Tuning a nanobody against a Streptomyces DUF7848 protein

The target, a DUF7848 domain-containing protein from Streptomyces: MSVRSRMQFVHWSLSIDPDDGTPAYEAACTTCDATSGPSADKRTPELWCLRHAGRTGHTGFRATITTLFRAAPLEGPRPP

The starting binder, a 116-residue nanobody: QVQLVESGGGLVQPRGSLRLSCAASGFTSGIRVVSWYRQAPGKEREMVSTIFMGDGTTNYSDSVKGRFTISRDNAKNTVYLHMNSLKPEDTAVYYCNAIYRGITPWGQGTQVTVSS

Predicted complex (target, then binder):
């Protein structure tokens, strides 16, 4: 058998998920735990923070950015 | 193209219940996130609940924790908001949105009115 066992050489690549690699952006107030909710546009939670600060006087926010990774096994070099 | 349609709003007495639906159509791959928001007259829109479709993680605002439940029916491409123990302060237009392929589509909203 000329083919080496791929299981002995399985390596993984990691990439941003090609179907939905766009980050989800969200902000939460660290004083009252109110949140902007997730958005595909980073400006939405930023504007939410400014409006929240204006209404409440709360000035601390936790920003969360979530993306999706996709892992794929690498095939070793192999002539066709 | 992609479309979200809310339904299930109406007039209900305090301590009553409603189920809102967010029906999705035109999506060719999975939706990443669905969220419910509400906006009462004279107030800013606020997040109510979120479901991350990949692992089913849910989040709720403090004002609705223990009273509202978000759930999904993948066969119907629909996300629900089960609203129990309703209060007059829950009166608002309820909107759903989604994160899908780098965009955030919104529905047109459904009115919920809890009589005082």
């Amino acid at each position: 058998m000329s083919v080496r066992s791929r299981m002995q050489f399985v390596h993984w690549s990691l990439s941003i998920d090609p179907d939905d690699g766009t980050p989800a952006y969200e902000a939460a107030c660290t004083t009252c735990d109110a949140t902007s909710g997730p958005s595909a546009d980073k400006r939405t939670p930023e504007l939410w923070c400014l409006r929240h600060a204006g209404r409440t006087g709360h000035t601390g926010f936790r920003a969360t950015i979530t993306t999706l990774f996709r892992a794929a096994p690498l095939e070793g070099p192999r002539p066709p | 193209q992609v479309q979200l349609v809310e339904s299930g709003g109406g007039l209900v007495q305090p301590r009553g219940s409603l189920r809102l639906s967010c029906a999705a159509s035109g999506f060719t791959s999975g939706i990443r996130v669905v969220s419910w928001y509400r906006q009462a007259p004279g107030k800013e829109r606020e997040m109510v609940s979120t479901i991350f479709m990949g692992d089913g993680t849910t989040n709720y605002s403090d004002s609705v924790k223990g009273r509202f439940t978000i759930s999904r029916d993948n066969a119907k491409n629909t996300v629900y908001l089960h609203m129990n123990s309703l209060k007059p302060e829950d009166t608002a237009v309820y909107y759903c949105n989604a994160i899908y392929r780098g965009i955030t589509p919104w529905g047109q909203g459904t009115q919920v009115t809890v009589s005082s």

The site consists mostly of target loops. Binder V33, T50 and I99 gather around target P38, while binder R32 reaches the acidic target D20. Numbering runs sequentially along each chain, without an antibody scheme. Every structure, gain, loss and tie here is computed rather than measured. Each variant makes one substitution in the running best, initially the starting binder.

Binder T104, in CDR3, hydrogen-bonds to the backbone of target A40. How does T104S affect predicted binding?

Result: It is essentially unaffected, and T104 stays. Serine makes the same bond, suggesting that threonine's methyl group adds little.

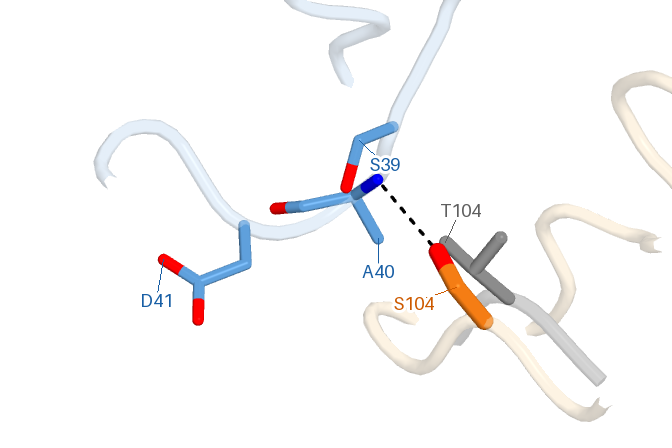
T104S beside target S39, A40 and D41, with the old side chain gray, the new one orange and target residues blue. In every panel, a dashed line is a polar contact in that particular model; the text goes by what most predictions agree on, which may be fewer bonds.

Its neighbour I103 only grazes target A40. How does I103Q alter the modelled interaction?

Result: It is diminished, so I103 stays. Glutamine also grazes A40, but binder T104 loses its hydrogen bond. Isoleucine may help hold CDR3 in position.

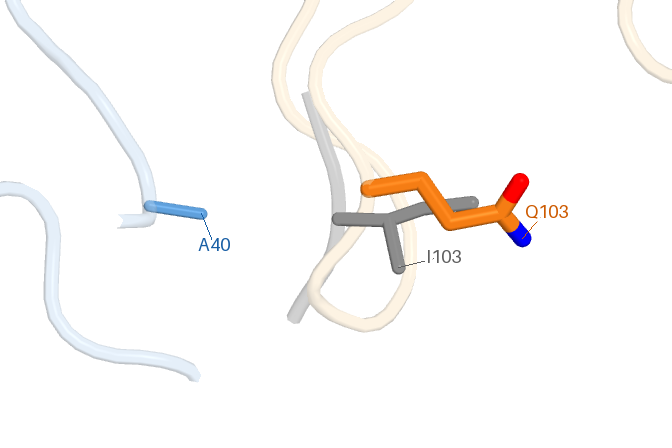
I103Q beside target A40.

Binder I99, also in CDR3, rests against target A24, P38, S39 and A40. Is the I99V variant predicted to out-bind the running best?

Result: Yes, and it becomes the running best. Valine gives up A24 but keeps the other contacts. Still branched but a carbon smaller, it may sit more comfortably against this loop.

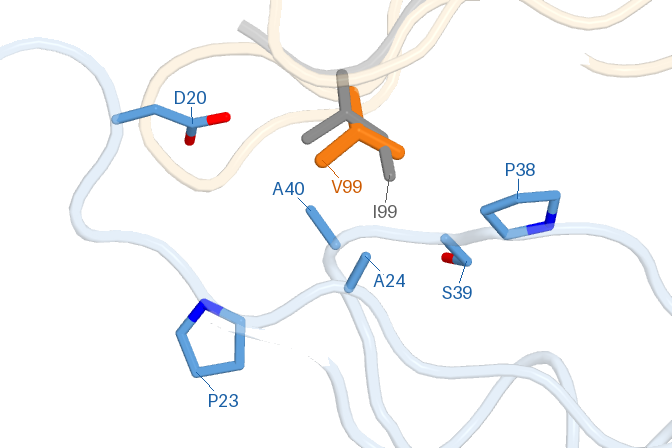
I99V among target D20, P23, A24, P38, S39 and A40.

Binder G30, in CDR1, brushes target D19. Would G30S leave predicted binding unaffected?

Result: Yes, essentially, and G30 stays. Serine brushes target D20 instead. Binder R101 gains hydrogen bonds with target D19 and D20, yet these bring no net benefit.

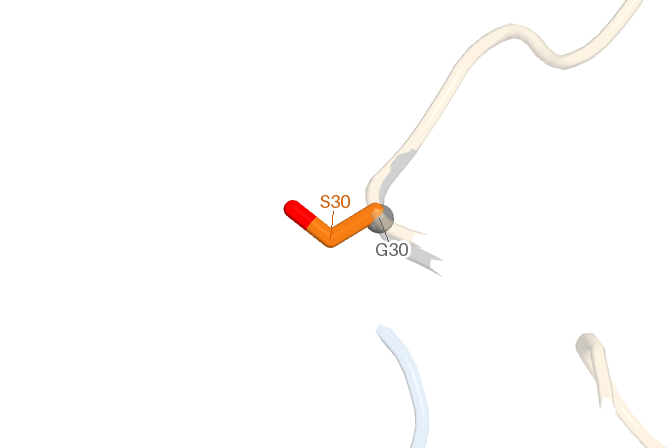
G30S, with no target residue near enough to draw.

Binder T50, in CDR2, lies against target P38. What does T50M do to computed binding?

Result: It drops sharply, and T50 stays. The variant cannot be placed reliably on the target. Methionine may be too long for the space beside the proline.

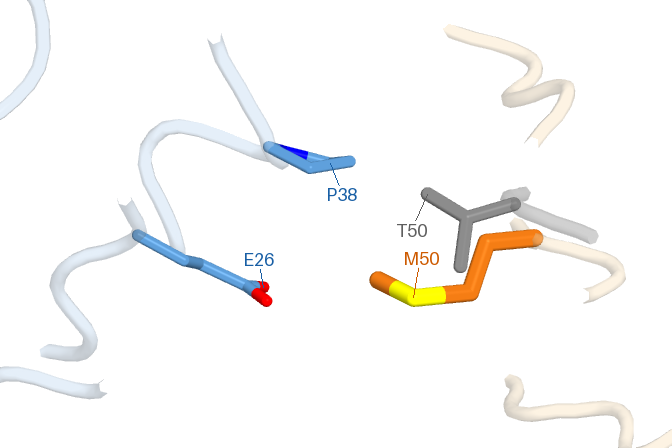
T50M with target E26 and P38.

In the running best, CDR1 residue R32 lies against target D20 and T66, salt-bridges to D20 and hydrogen-bonds to the backbones of target T22 and T66. How does R32E change the predicted interaction?

Result: It is greatly diminished, so R32 stays. The binder adopts a different pose, with glutamate against target P38. Reversing the charge probably turns attraction to D20 into repulsion.

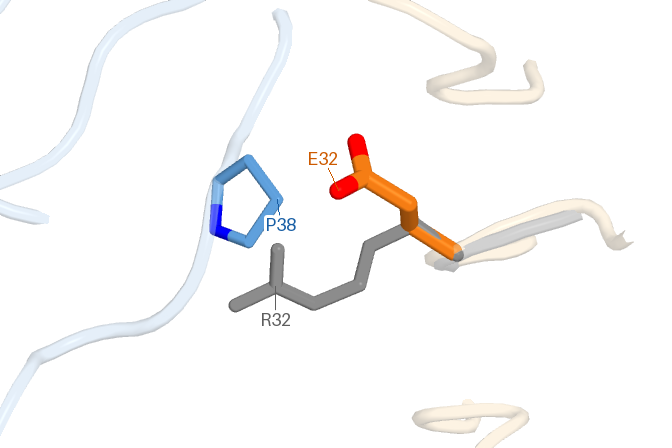
R32E and target P38, with the two binder models superposed.

Next door, binder V33 contacts target P38. Can the V33W variant out-bind the running best in the prediction?

Result: Yes, it can, and W33 joins V99 in the running best. Tryptophan covers both target A24 and P38, and aromatic rings often pair well with proline. Elsewhere, binder M47 leaves target G37, and binder R101 gains hydrogen bonds with target D19 and D20. Those bonds also appeared with G30S without benefit, so the ring's packing seems the likelier cause.

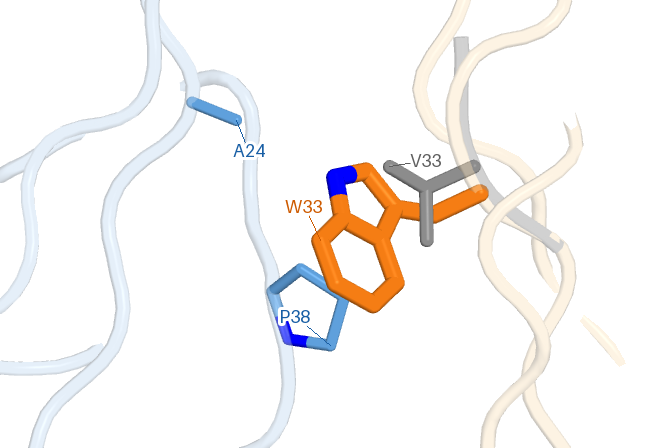
V33W with target A24 and P38.

Binder R32 now lies against target D20 and L68, still forming its salt bridge. Is it true that R32N would leave predicted binding unchanged?

Result: No, it would drop, so R32 stays. Asparagine hydrogen-bonds to the backbone of target T22 but cannot form the salt bridge. Binder E44 also loses contact with target R51, and binder R101 loses its bond to target D19. A neutral amide seems a poor replacement for arginine's charge and reach.

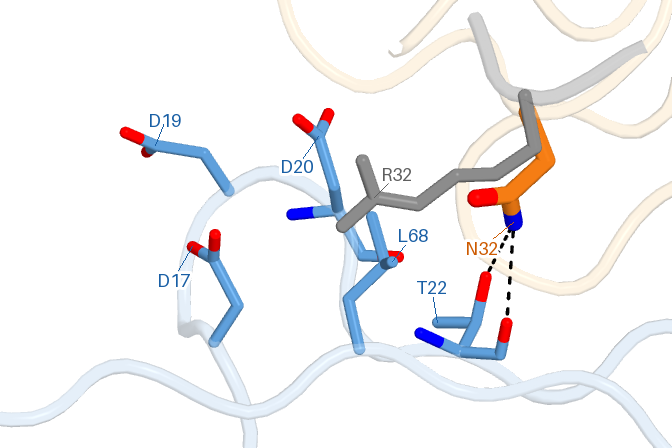
R32N with target D17, D19, D20, T22 and L68.

Serine is a smaller alternative to the same arginine that spans target D20 and L68. How does R32S affect predicted binding?

Result: It goes down, and R32 stays. Serine only skims target D20 and A24. Binder E44 again leaves target R51, and binder R101 loses its backbone bond to D20. Together, these variants suggest that losing the long, positive side chain is costly, and reversing its charge costlier still.

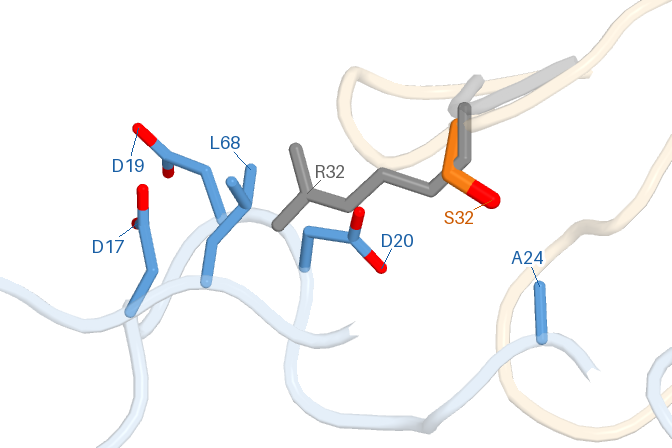
R32S with target D17, D19, D20, A24 and L68.

Binder V99 sits against target P38, S39 and A40. How does V99M alter the modelled interaction?

Result: It is greatly diminished, so V99 stays. No trustworthy binding arrangement emerges. Methionine is hydrophobic too, but its longer, unbranched chain may fit poorly here.

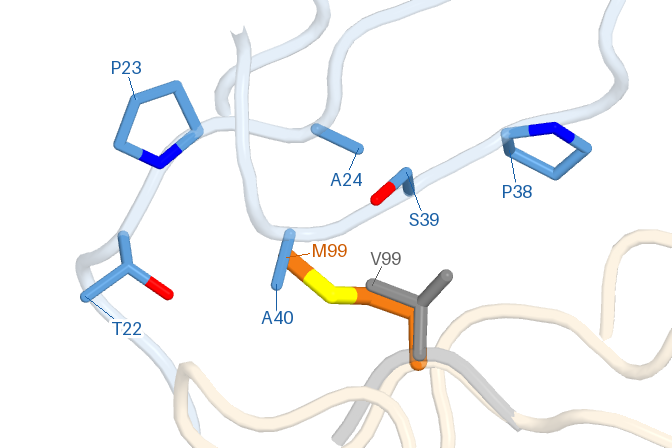
V99M in superposed models, with target T22, P23, A24, P38, S39 and A40.

V99F brings an aromatic ring to that same contact with target P38, S39 and A40. Is this variant predicted to out-bind the running best?

Result: No, it falls far short, and V99 stays. Phenylalanine keeps those contacts and adds target A24, but binder G102 and T104 lose their hydrogen bonds to target T22 and A40. Its bulk probably displaces CDR3, consistent with compact valine faring best of the residues tried here.

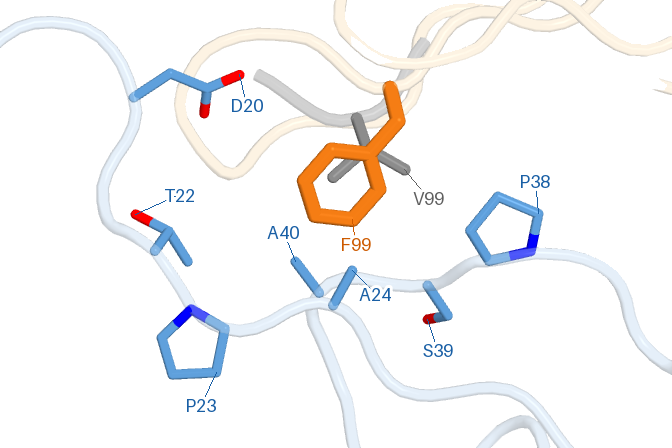
V99F among target D20, T22, P23, A24, P38, S39 and A40.

Binder G54, in CDR2, makes no consistent contact with the target. Would G54V leave computed binding unaffected?

Result: No, it would rise, and V54 joins W33 and V99 in the running best. Valine just reaches target L68. So light a hydrophobic contact hardly explains the gain, though replacing glycine might also stiffen the loop.

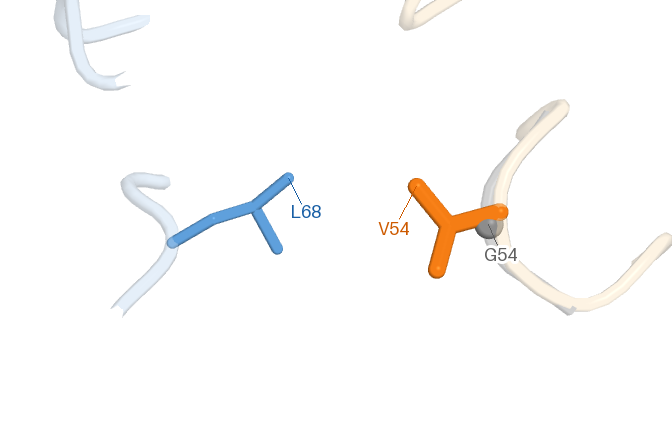
G54V beside target L68.

Binder G102, in CDR3, hydrogen-bonds through its backbone to target T22. What does G102R do to predicted binding?

Result: It is about the same, so G102 stays. Arginine leans against T22 in place of that bond, while binder R32 leaves target L68 and binder R101 loses its bond to target D19. Gains and losses may cancel.

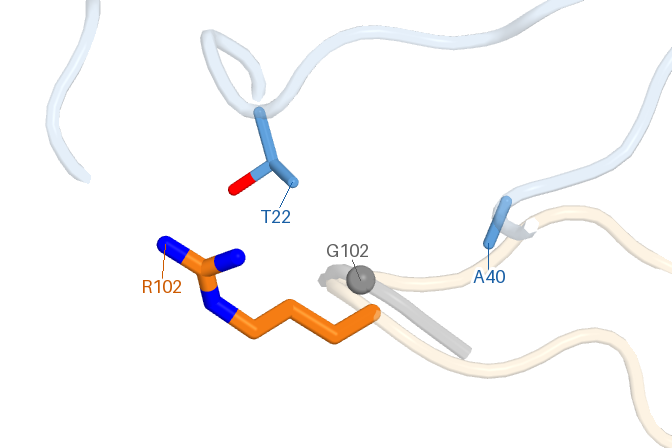
G102R with target T22 and A40.

Binder S29, in CDR1, makes glancing contact with target D19. How does S29T change the modelled interaction?

Result: Its strength is essentially unaltered, and S29 stays. Threonine hydrogen-bonds to the backbone of D19, but a bond at the interface's edge may be worth little more than one to water.

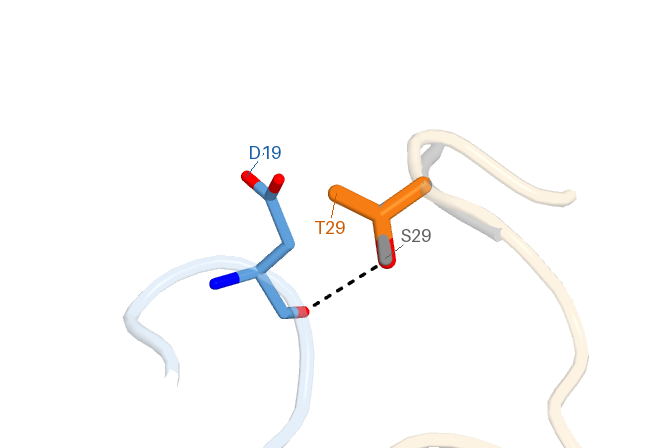
S29T beside target D19.

Binder Y100, in CDR3, lightly touches target D20. Can the Y100D variant beat the running best in predicted binding?

Result: No, it falls short, so Y100 stays. Aspartate makes no lasting target contact. Its negative charge is probably unwelcome near D20, and the lost ring may have supported the binder's loop.

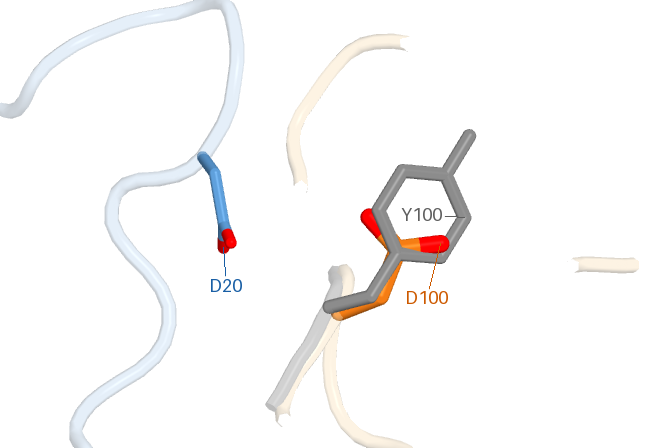
Y100D beside target D20.

Binder W33 covers target A24 and P38. Is it true that W33L would leave predicted binding unaffected?

Result: No, it would fall steeply, and W33 stays. The model finds no convincing placement for this variant. Size alone cannot explain that, since the smaller valine was tolerated earlier; leucine's shape may suit this spot poorly.

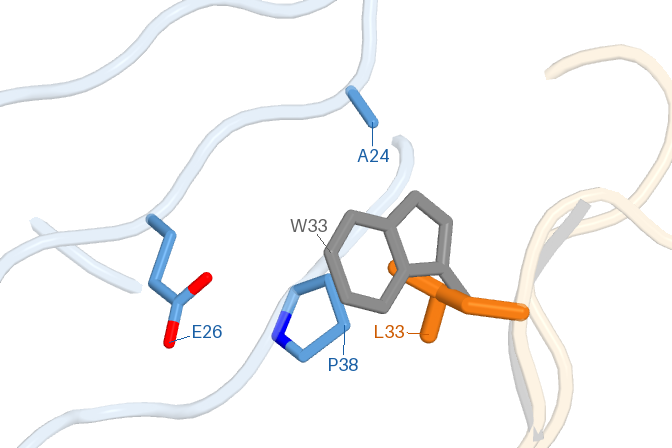
W33L in superposed models, with target A24, E26 and P38.

The best design overall carries V33W, G54V and I99V: QVQLVESGGGLVQPRGSLRLSCAASGFTSGIRWVSWYRQAPGKEREMVSTIFMVDGTTNYSDSVKGRFTISRDNAKNTVYLHMNSLKPEDTAVYYCNAVYRGITPWGQGTQVTVSS

It is predicted to bind far better than the starting nanobody, although its modelled interface is only moderately confident.

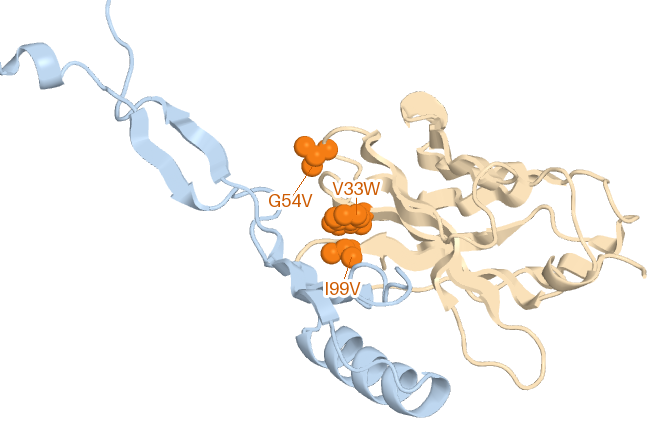
The final complex, with the target pale blue, the binder pale orange and the substituted side chains as orange spheres.

The predictions favor a binder that fits closely around target P38. That means tryptophan's broad ring at binder position 33, covering target A24 as well, compact valine at 99 along target P38 to A40, and short threonine at 50. At the acidic target loop, they favor arginine at binder position 32, pairing with D20, while binder R101 adds hydrogen bonds to D19 and D20. Binder G102 and T104 tie CDR3 to target T22 and A40, and serine serves about as well at 104. Towards the edges, valine at 54, isoleucine at 103 and tyrosine at 100 are preferred despite their light contacts.

The predictions argue against acidic residues near target D20, short neutral replacements for binder R32, methionine at 50 or 99, phenylalanine at 99, leucine at 33 and glutamine at 103. They give little reward for extra hydrogen bonds at the rim, favoring instead a good fit around the proline and an intact salt bridge.